# Nanobody substitutions against a RadC-like JAB domain

The surface covered by this nanobody comprised a loop bearing neighboring isoleucine and leucine side chains, a helical stretch offering polar groups, and part of a strand. It belonged to a RadC-like JAB domain-containing protein from Sphingobacterium. All structures and effects of substitutions came from computational prediction, not measurement.

Target sequence: MKNVANNLAQNKKQMAFANELALTYKKTEILADHQYHCINSSKKVAGLLRNIWDLDDLEIRESFYLLCFSSQLNLLGFQIVAKGGLDAVVVDLRILFSTALLCKSCSIVVAHNHPSGTLKPSGADRELTTKICEAGNLFDIRLNDHIILTADSYFSFRDEGLL

Starting nanobody: EVQLVESGGGLVQPGGSLTLSCAASGFTSRFNYMAWYRQAPGKKRELVAGIYADGNTEYMDSVKGRFTISRDNAKNSVYLQMNSLRAEDTAVYYCAAISYRRGEQYEYWGQGTLVTVSS

Predicted complex (target, then binder):
């Protein structure tokens, strides 16, 4: 009996070498009490995006952001999913949805910027939006909008009937 | 390197007014968020007022209607207009800012300016 218990303990010790994965939020003292609640319009989403975007890069290079929301449309967090060159980004949906799932998102918004100031989605933008929407439906994670942000304005896929 | 420098503190009587100013220097064109915090002796630092890049403002309850935060992007400055000052407003006031740069979040703090409200 004791030898069996000892051997089991030794096996558990050896089998306990696996890394534990964790997801945490980066929080700051300055924004500790600030939360975005009831983000239920494209105007509110665009304002939120300007508050977290690298404003020096907005007119220089494309970036792709993920916003994760609760069932009450409160912001759970955001992530910069990809940074690209001057006119394109490559988005890995595995990274996007791994974050969305671990945050327990009920819905998401995705956004990218057009450094040129063009407020028109490309064919690639439309195709990516469709892929994200379809993948989200499999996980019961709704894609609420896709925002294109420029220095002075924004484009909403939802407002324009493309989503 | 970004530096925040506060000015405008001093001694004032109850019911009086002061304007705090904070000037930012360095290579940052805009901050995503700027705020005023204060710390009274023996207390934790607390948010007084904040202003976001989208223009939205927020205030702690005890200063609503008396204090106004504003910013001037051309001068890279943030201001706190303090009216109807009370003894409880006595504290060191700190300018704070957040910038998101290249996917990183940076916090900046000034050295503080003393506001004393006493008769």

Numbering is sequential along each chain and follows no antibody scheme. Initially, binder Tyr33, Tyr37, Ala96, Ile98, Glu107 and Trp109 surrounded Ile30 in the target loop, while binder Asn32, Tyr52, Ala53 and Asp54 met Asn51 in the target helix.

## R101H/R102S/Q105A

In CDR3, Arg101 grazed target Asp54 and Asp56, the Arg102 backbone hydrogen-bonded to target Asp54 and Lys83, and Gln105 rested on target Thr28. The mutant ranked higher than the start and became the running best. Ser102 kept the backbone bond to target Asp54 and bonded to target Lys83 through its side chain, while His101 and Ala105 made only glancing contact. A hydroxyl may suit that lysine, but no substitution could be credited individually.

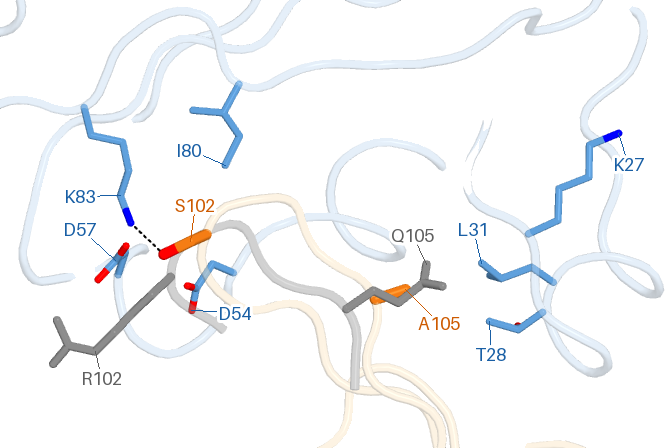
R102S/Q105A near target Thr28, Leu31, Asp54 and Lys83, with old side chains gray, new ones orange and target residues blue. In every panel, a dashed line is a polar contact in that particular model; the text counts only contacts that most of the models share.

## N32S

Asn32 in CDR1 hydrogen-bonded to the backbone of target Asn51 and Trp53 and lay against target Asn51 and Leu55. Predicted affinity decreased with serine, which was not kept. The mutant could not be placed reliably on the target. Serine is probably too short to replace an amide bridging those backbone groups.

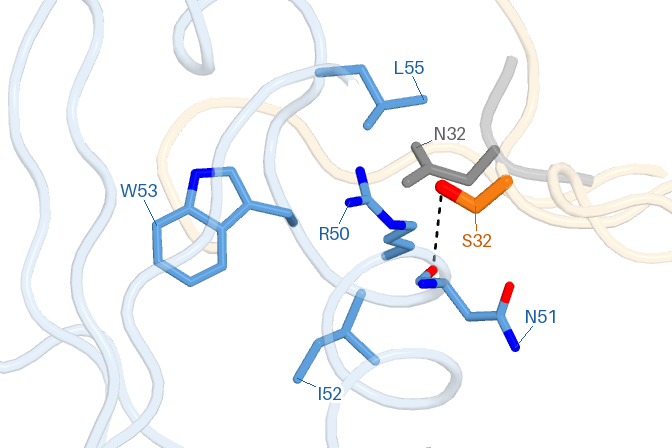
N32S beside target Arg50, Asn51, Trp53 and Leu55.

## T57I/E104N

Thr57 in CDR2 had no consistent target contact, whereas Glu104 in CDR3 formed a salt bridge with target Lys26. The pair was computed to be favorable and was carried forward. Neither new residue engaged the target steadily, although the backbone of binder Ala53 regained a hydrogen bond to target Asn51. The contacts did not clearly explain the gain.

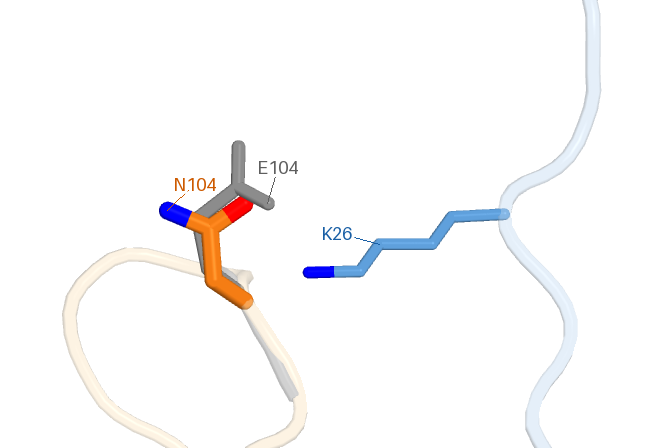
E104N with target Lys26.

## D54E/S102N

Binder Asp54 in CDR2 sat against target Gly47 and bonded to target Asn51 through both backbone and side chain; binder Ser102 bonded to target Asp54 and Lys83. This mutant ranked lower and was set aside. Asn102 preserved the serine's bonds, but Glu54 only brushed the helix, and binder Ala53 lost its bond to target Asn51. The extra methylene may have upset a close polar fit.

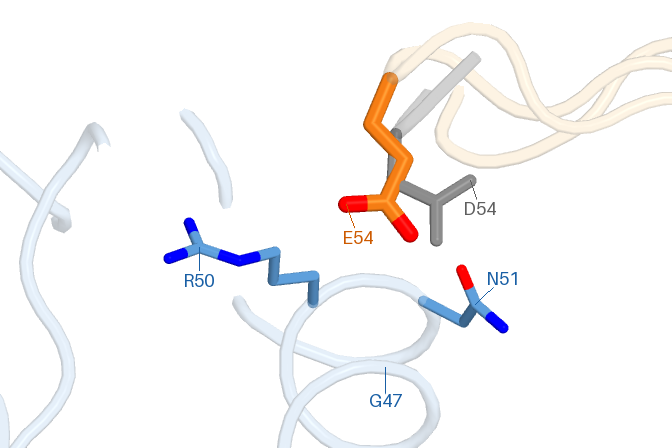
D54E near target Gly47, Arg50 and Asn51, with the old binder superimposed on the new pose.

## R30L/N32E/E107D

Binder Arg30 bonded to target Leu55 and Asp56, and binder Asn32 to the target backbone around Asn51. Glu107 in CDR3 bonded to target Thr28 and the backbone of target Glu29 and Ile30. Together, the substitutions were predicted to destabilize the complex greatly, and none was retained. No dependable binding geometry emerged. Disturbing hydrogen bonds to both helix and loop was a plausible cause, particularly since glutamate at position 32 cannot normally donate them as asparagine does.

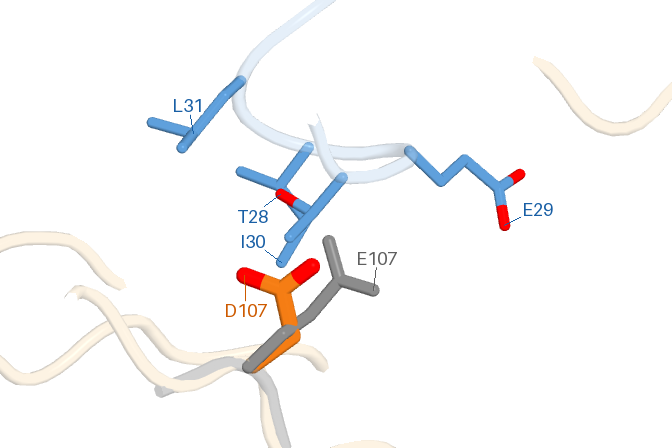
E107D beside target Thr28, Glu29 and Ile30, with the mutant overlaid on the earlier design's pose.

## E107L

Here binder Glu107, with its bonds to target Thr28 and the adjoining loop backbone, was replaced alone. Leucine was computed to be unfavorable, so glutamate stayed. Leu107 made no lasting contact, and binder Trp109 parted from target Glu29. Despite the hydrophobic Ile30, this part of the target loop apparently needed a partner for its polar groups.

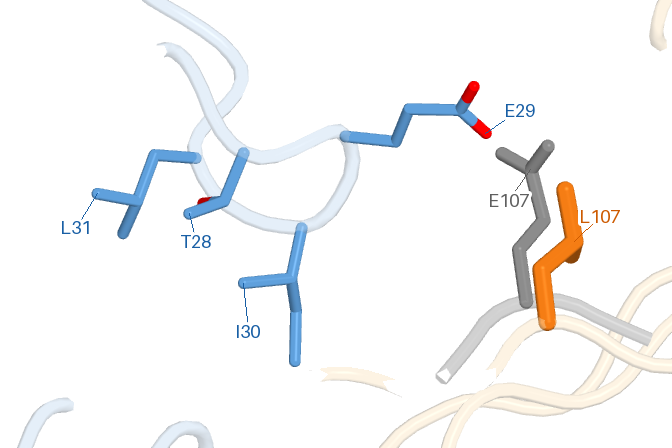
E107L with target Thr28, Glu29, Ile30 and Leu31.

## T28D/D54N

Binder Thr28 had no regular partner on the target, while binder Asp54 held target Asn51. Predicted affinity decreased, leaving the running best unchanged. Asp28 likewise found no partner, Asn54 scarcely reached target Asn51, and binder Asn32 lost its bond to the target Arg50 backbone. Asparagine is about the size of aspartate, so the carboxylate itself may have mattered, though an effect of T28D could not be excluded.

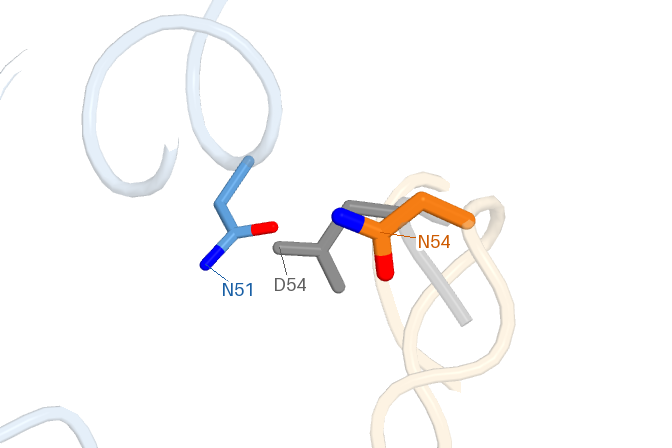
D54N at target Asn51, with the old binder superimposed on the new pose.

## S102I

Binder Ser102 bonded to target Asp54 through its backbone and to target Lys83 through its hydroxyl. Isoleucine was predicted to be harmful and was dropped. Both bonds gave way to faint contact, suggesting that a branched hydrocarbon fitted poorly among these charged residues.

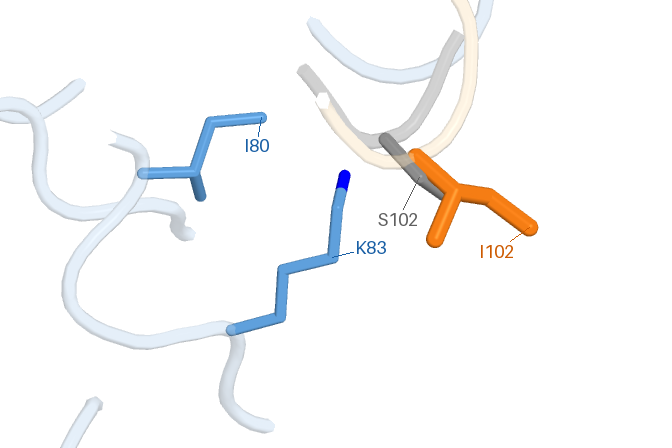
S102I near target Ile80 and Lys83.

## Y52H/Y100G/S102D

Tyr52 in CDR2 bonded to target His34, Tyr100 in CDR3 covered target Ile52 and Phe78, and binder Ser102 engaged target Asp54 and Lys83. The combination ranked lower than the running best and was not adopted. The nanobody shifted: His52 bonded to target Gln35 and Asn51, while Gly100 and Asp102 merely skimmed the surface. Removing an aromatic ring from a hydrophobic patch probably contributed, as might placing an acid near target Asp54.

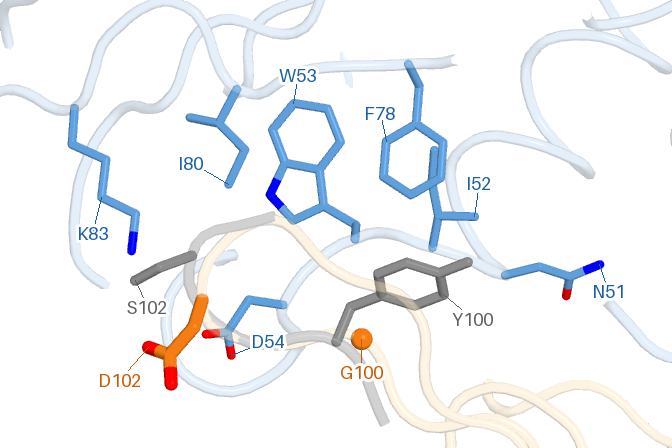
Y100G/S102D with target Ile52, Asp54, Phe78 and Lys83.

## N32W/D54F

Binder Asn32 and Asp54 both nestled against target Asn51 and hydrogen-bonded to it. Replacing them with aromatics was computed to be highly unfavorable, and the running best stood. The mutant's placement was uncertain. Large rings likely could neither fit these sites nor reproduce their polar bonds.

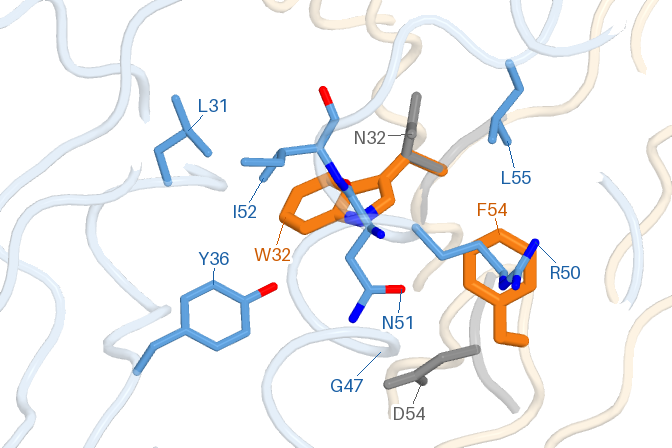
N32W/D54F around target Gly47, Asn51 and Leu55, with the mutant overlaid on the earlier design's pose.

## Y33A

Tyr33 in CDR1 leaned on target Ile30 and His34. With alanine, predicted affinity increased greatly, making this mutant the running best. Ala33 itself hardly met the target, but target Leu31 now lay against binder Ala35 and Leu47, with its backbone bonded to binder Tyr37. A few contacts disappeared, including the bond from binder Glu107 to target Thr28. Removing the ring probably let the loop settle against the framework, illustrating how a residue in contact can still obstruct a better fit.

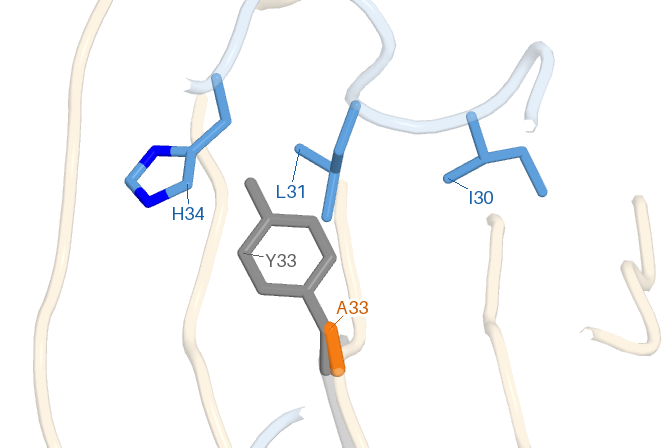
Y33A beside target Ile30, Leu31 and His34.

## D54P/S102K

Binder Asp54 still contacted target Gly47 and Asn51, and binder Ser102 still bonded to target Asp54 and Lys83. The mutant ranked far lower and was discarded. Pro54 lost steady contact, Lys102 kept only the backbone bond, and target Leu31 lost its framework contacts. Proline lacks both a carboxylate and a backbone NH, and lysine may repel target Lys83, so either could have been responsible.

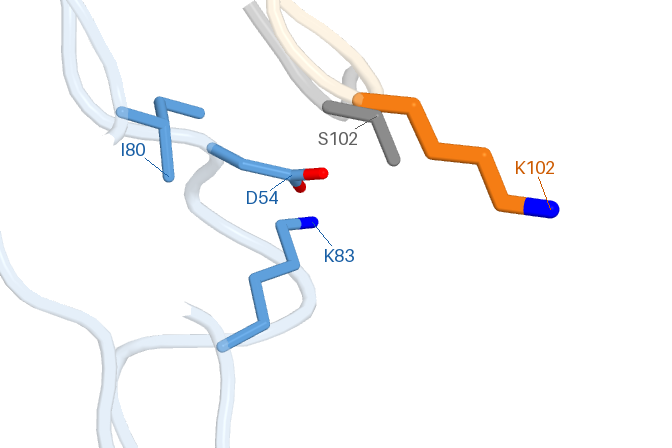
S102K near target Asp54, Ile80 and Lys83.

## A35I/Y100H/N104K

Binder Ala35 touched target Leu31, binder Tyr100 covered target Ile52 and Phe78, and binder Asn104 by now bonded to target Lys26. These substitutions were predicted to destabilize the complex and were not kept. Ile35 only grazed target Leu31, His100 bonded to the helix backbone but left target Phe78, and Lys104 had no stable partner. Crowding at position 35, reduced hydrophobic cover and charge repulsion were all possible causes.

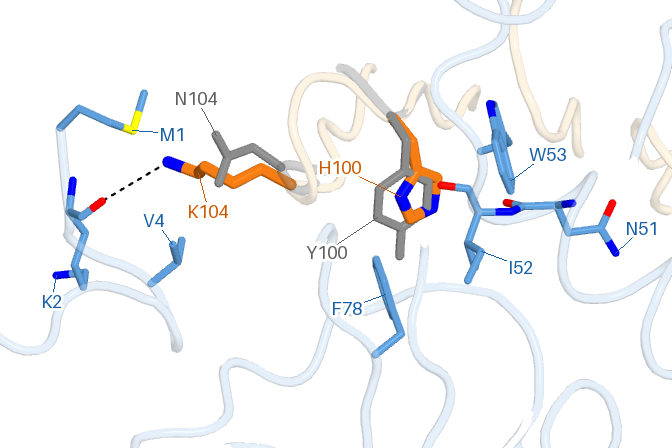
Y100H/N104K with target Lys2, Asn51, Ile52 and Phe78.

## Y52K/I98V/Y100R

Binder Tyr52 lay against target Leu31, His34 and Asn51, binder Ile98 against target Ile30, and binder Tyr100 against target Ile52 and Phe78. Predicted affinity decreased sharply, so all three were retained. The modelled complex was too uncertain to interpret. Flexible, charged side chains were presumably poor replacements for rings covering partly nonpolar surfaces, although the shorter valine may also have contributed.

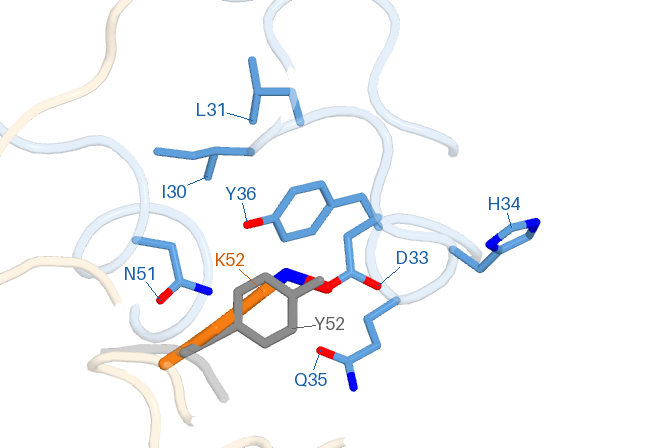
Y52K among target Leu31, His34, Gln35 and Asn51.

## I98M

Ile98 in CDR3 pressed against target Ile30. Methionine alone was predicted to be very harmful and was not carried forward. No trustworthy arrangement of the complex was obtained. Since both side chains are hydrophobic and similar in size, the site probably depended on isoleucine's branched, less flexible shape.

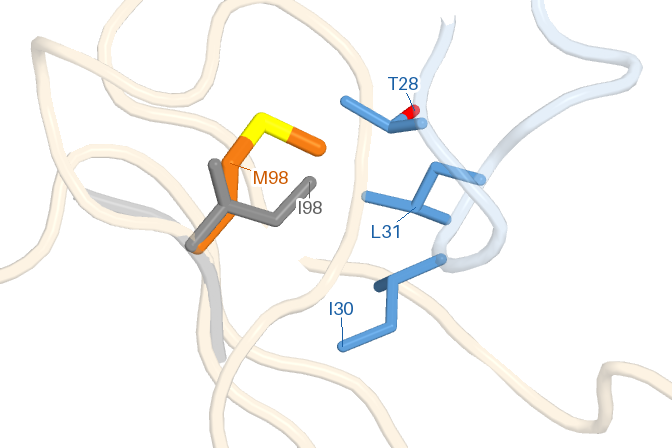
I98M near target Thr28, Ile30 and Leu31, with the mutant overlaid on the earlier design's pose.

## N32Y/Y52W/I98V

Binder Asn32 bonded to the target backbone around Asn51, binder Tyr52 bonded to target His34, and binder Ile98 contacted target Ile30. This mutant ranked much lower, and the running best remained. Its position on the target was unresolved. Added bulk around target Asn51 may have been the problem, but I98V was never tested alone and could not be cleared.

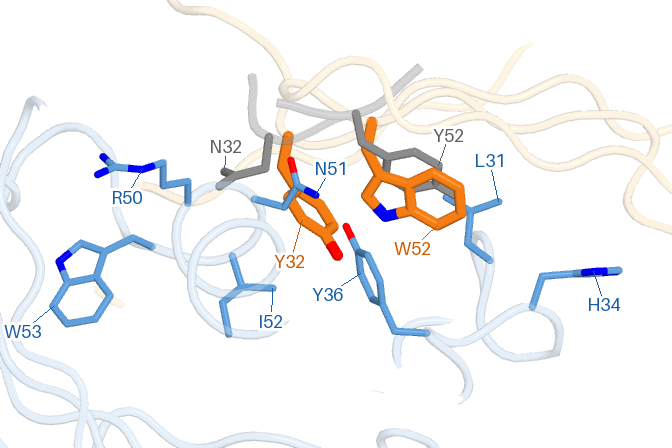
N32Y/Y52W with target His34, Arg50, Asn51 and Trp53.

## The overall best: Y33A/T57I/R101H/R102S/E104N/Q105A

The best design in the series ranked far higher than the start, and its interface was predicted with confidence.

Its sequence: EVQLVESGGGLVQPGGSLTLSCAASGFTSRFNAMAWYRQAPGKKRELVAGIYADGNIEYMDSVKGRFTISRDNAKNSVYLQMNSLRAEDTAVYYCAAISYHSGNAYEYWGQGTLVTVSS

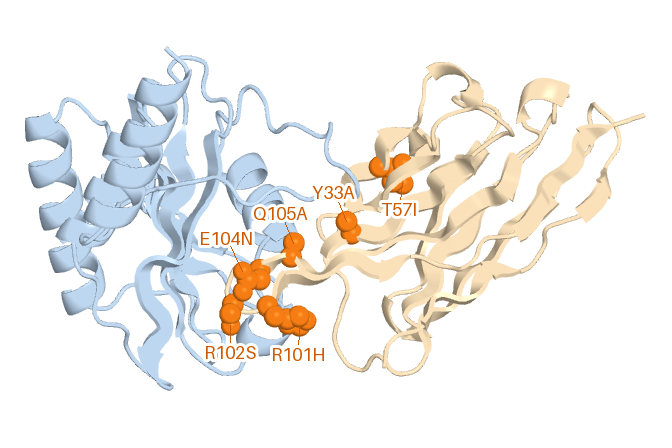
The whole final complex, with the target pale blue, the binder pale orange and side chains differing from the start as orange spheres.

## What this target wants from a binder

At target Ile30 and Leu31, the predictions favored a roomy hydrophobic surface: branched Ile98, supported by binder Tyr37, Leu47, Ala96 and Trp109, with a small residue at position 33 and perhaps 35. Binder Glu107 supplied hydrogen bonds to the loop backbone.

Around target Asn51, they favored compact polar side chains, binder Asn32 and Asp54; every mutant altering either ranked lower. Binder Tyr52 appeared to suit target His34, and binder Tyr100 target Ile52 and Phe78, although both were changed only in combinations. Near target Lys83, small, polar Ser102 was preferred.

The predictions argued against bulk at binder positions 32, 33 and 54, methionine at 98, and hydrocarbon side chains in place of the hydrogen-bonding ones at 102 and 107.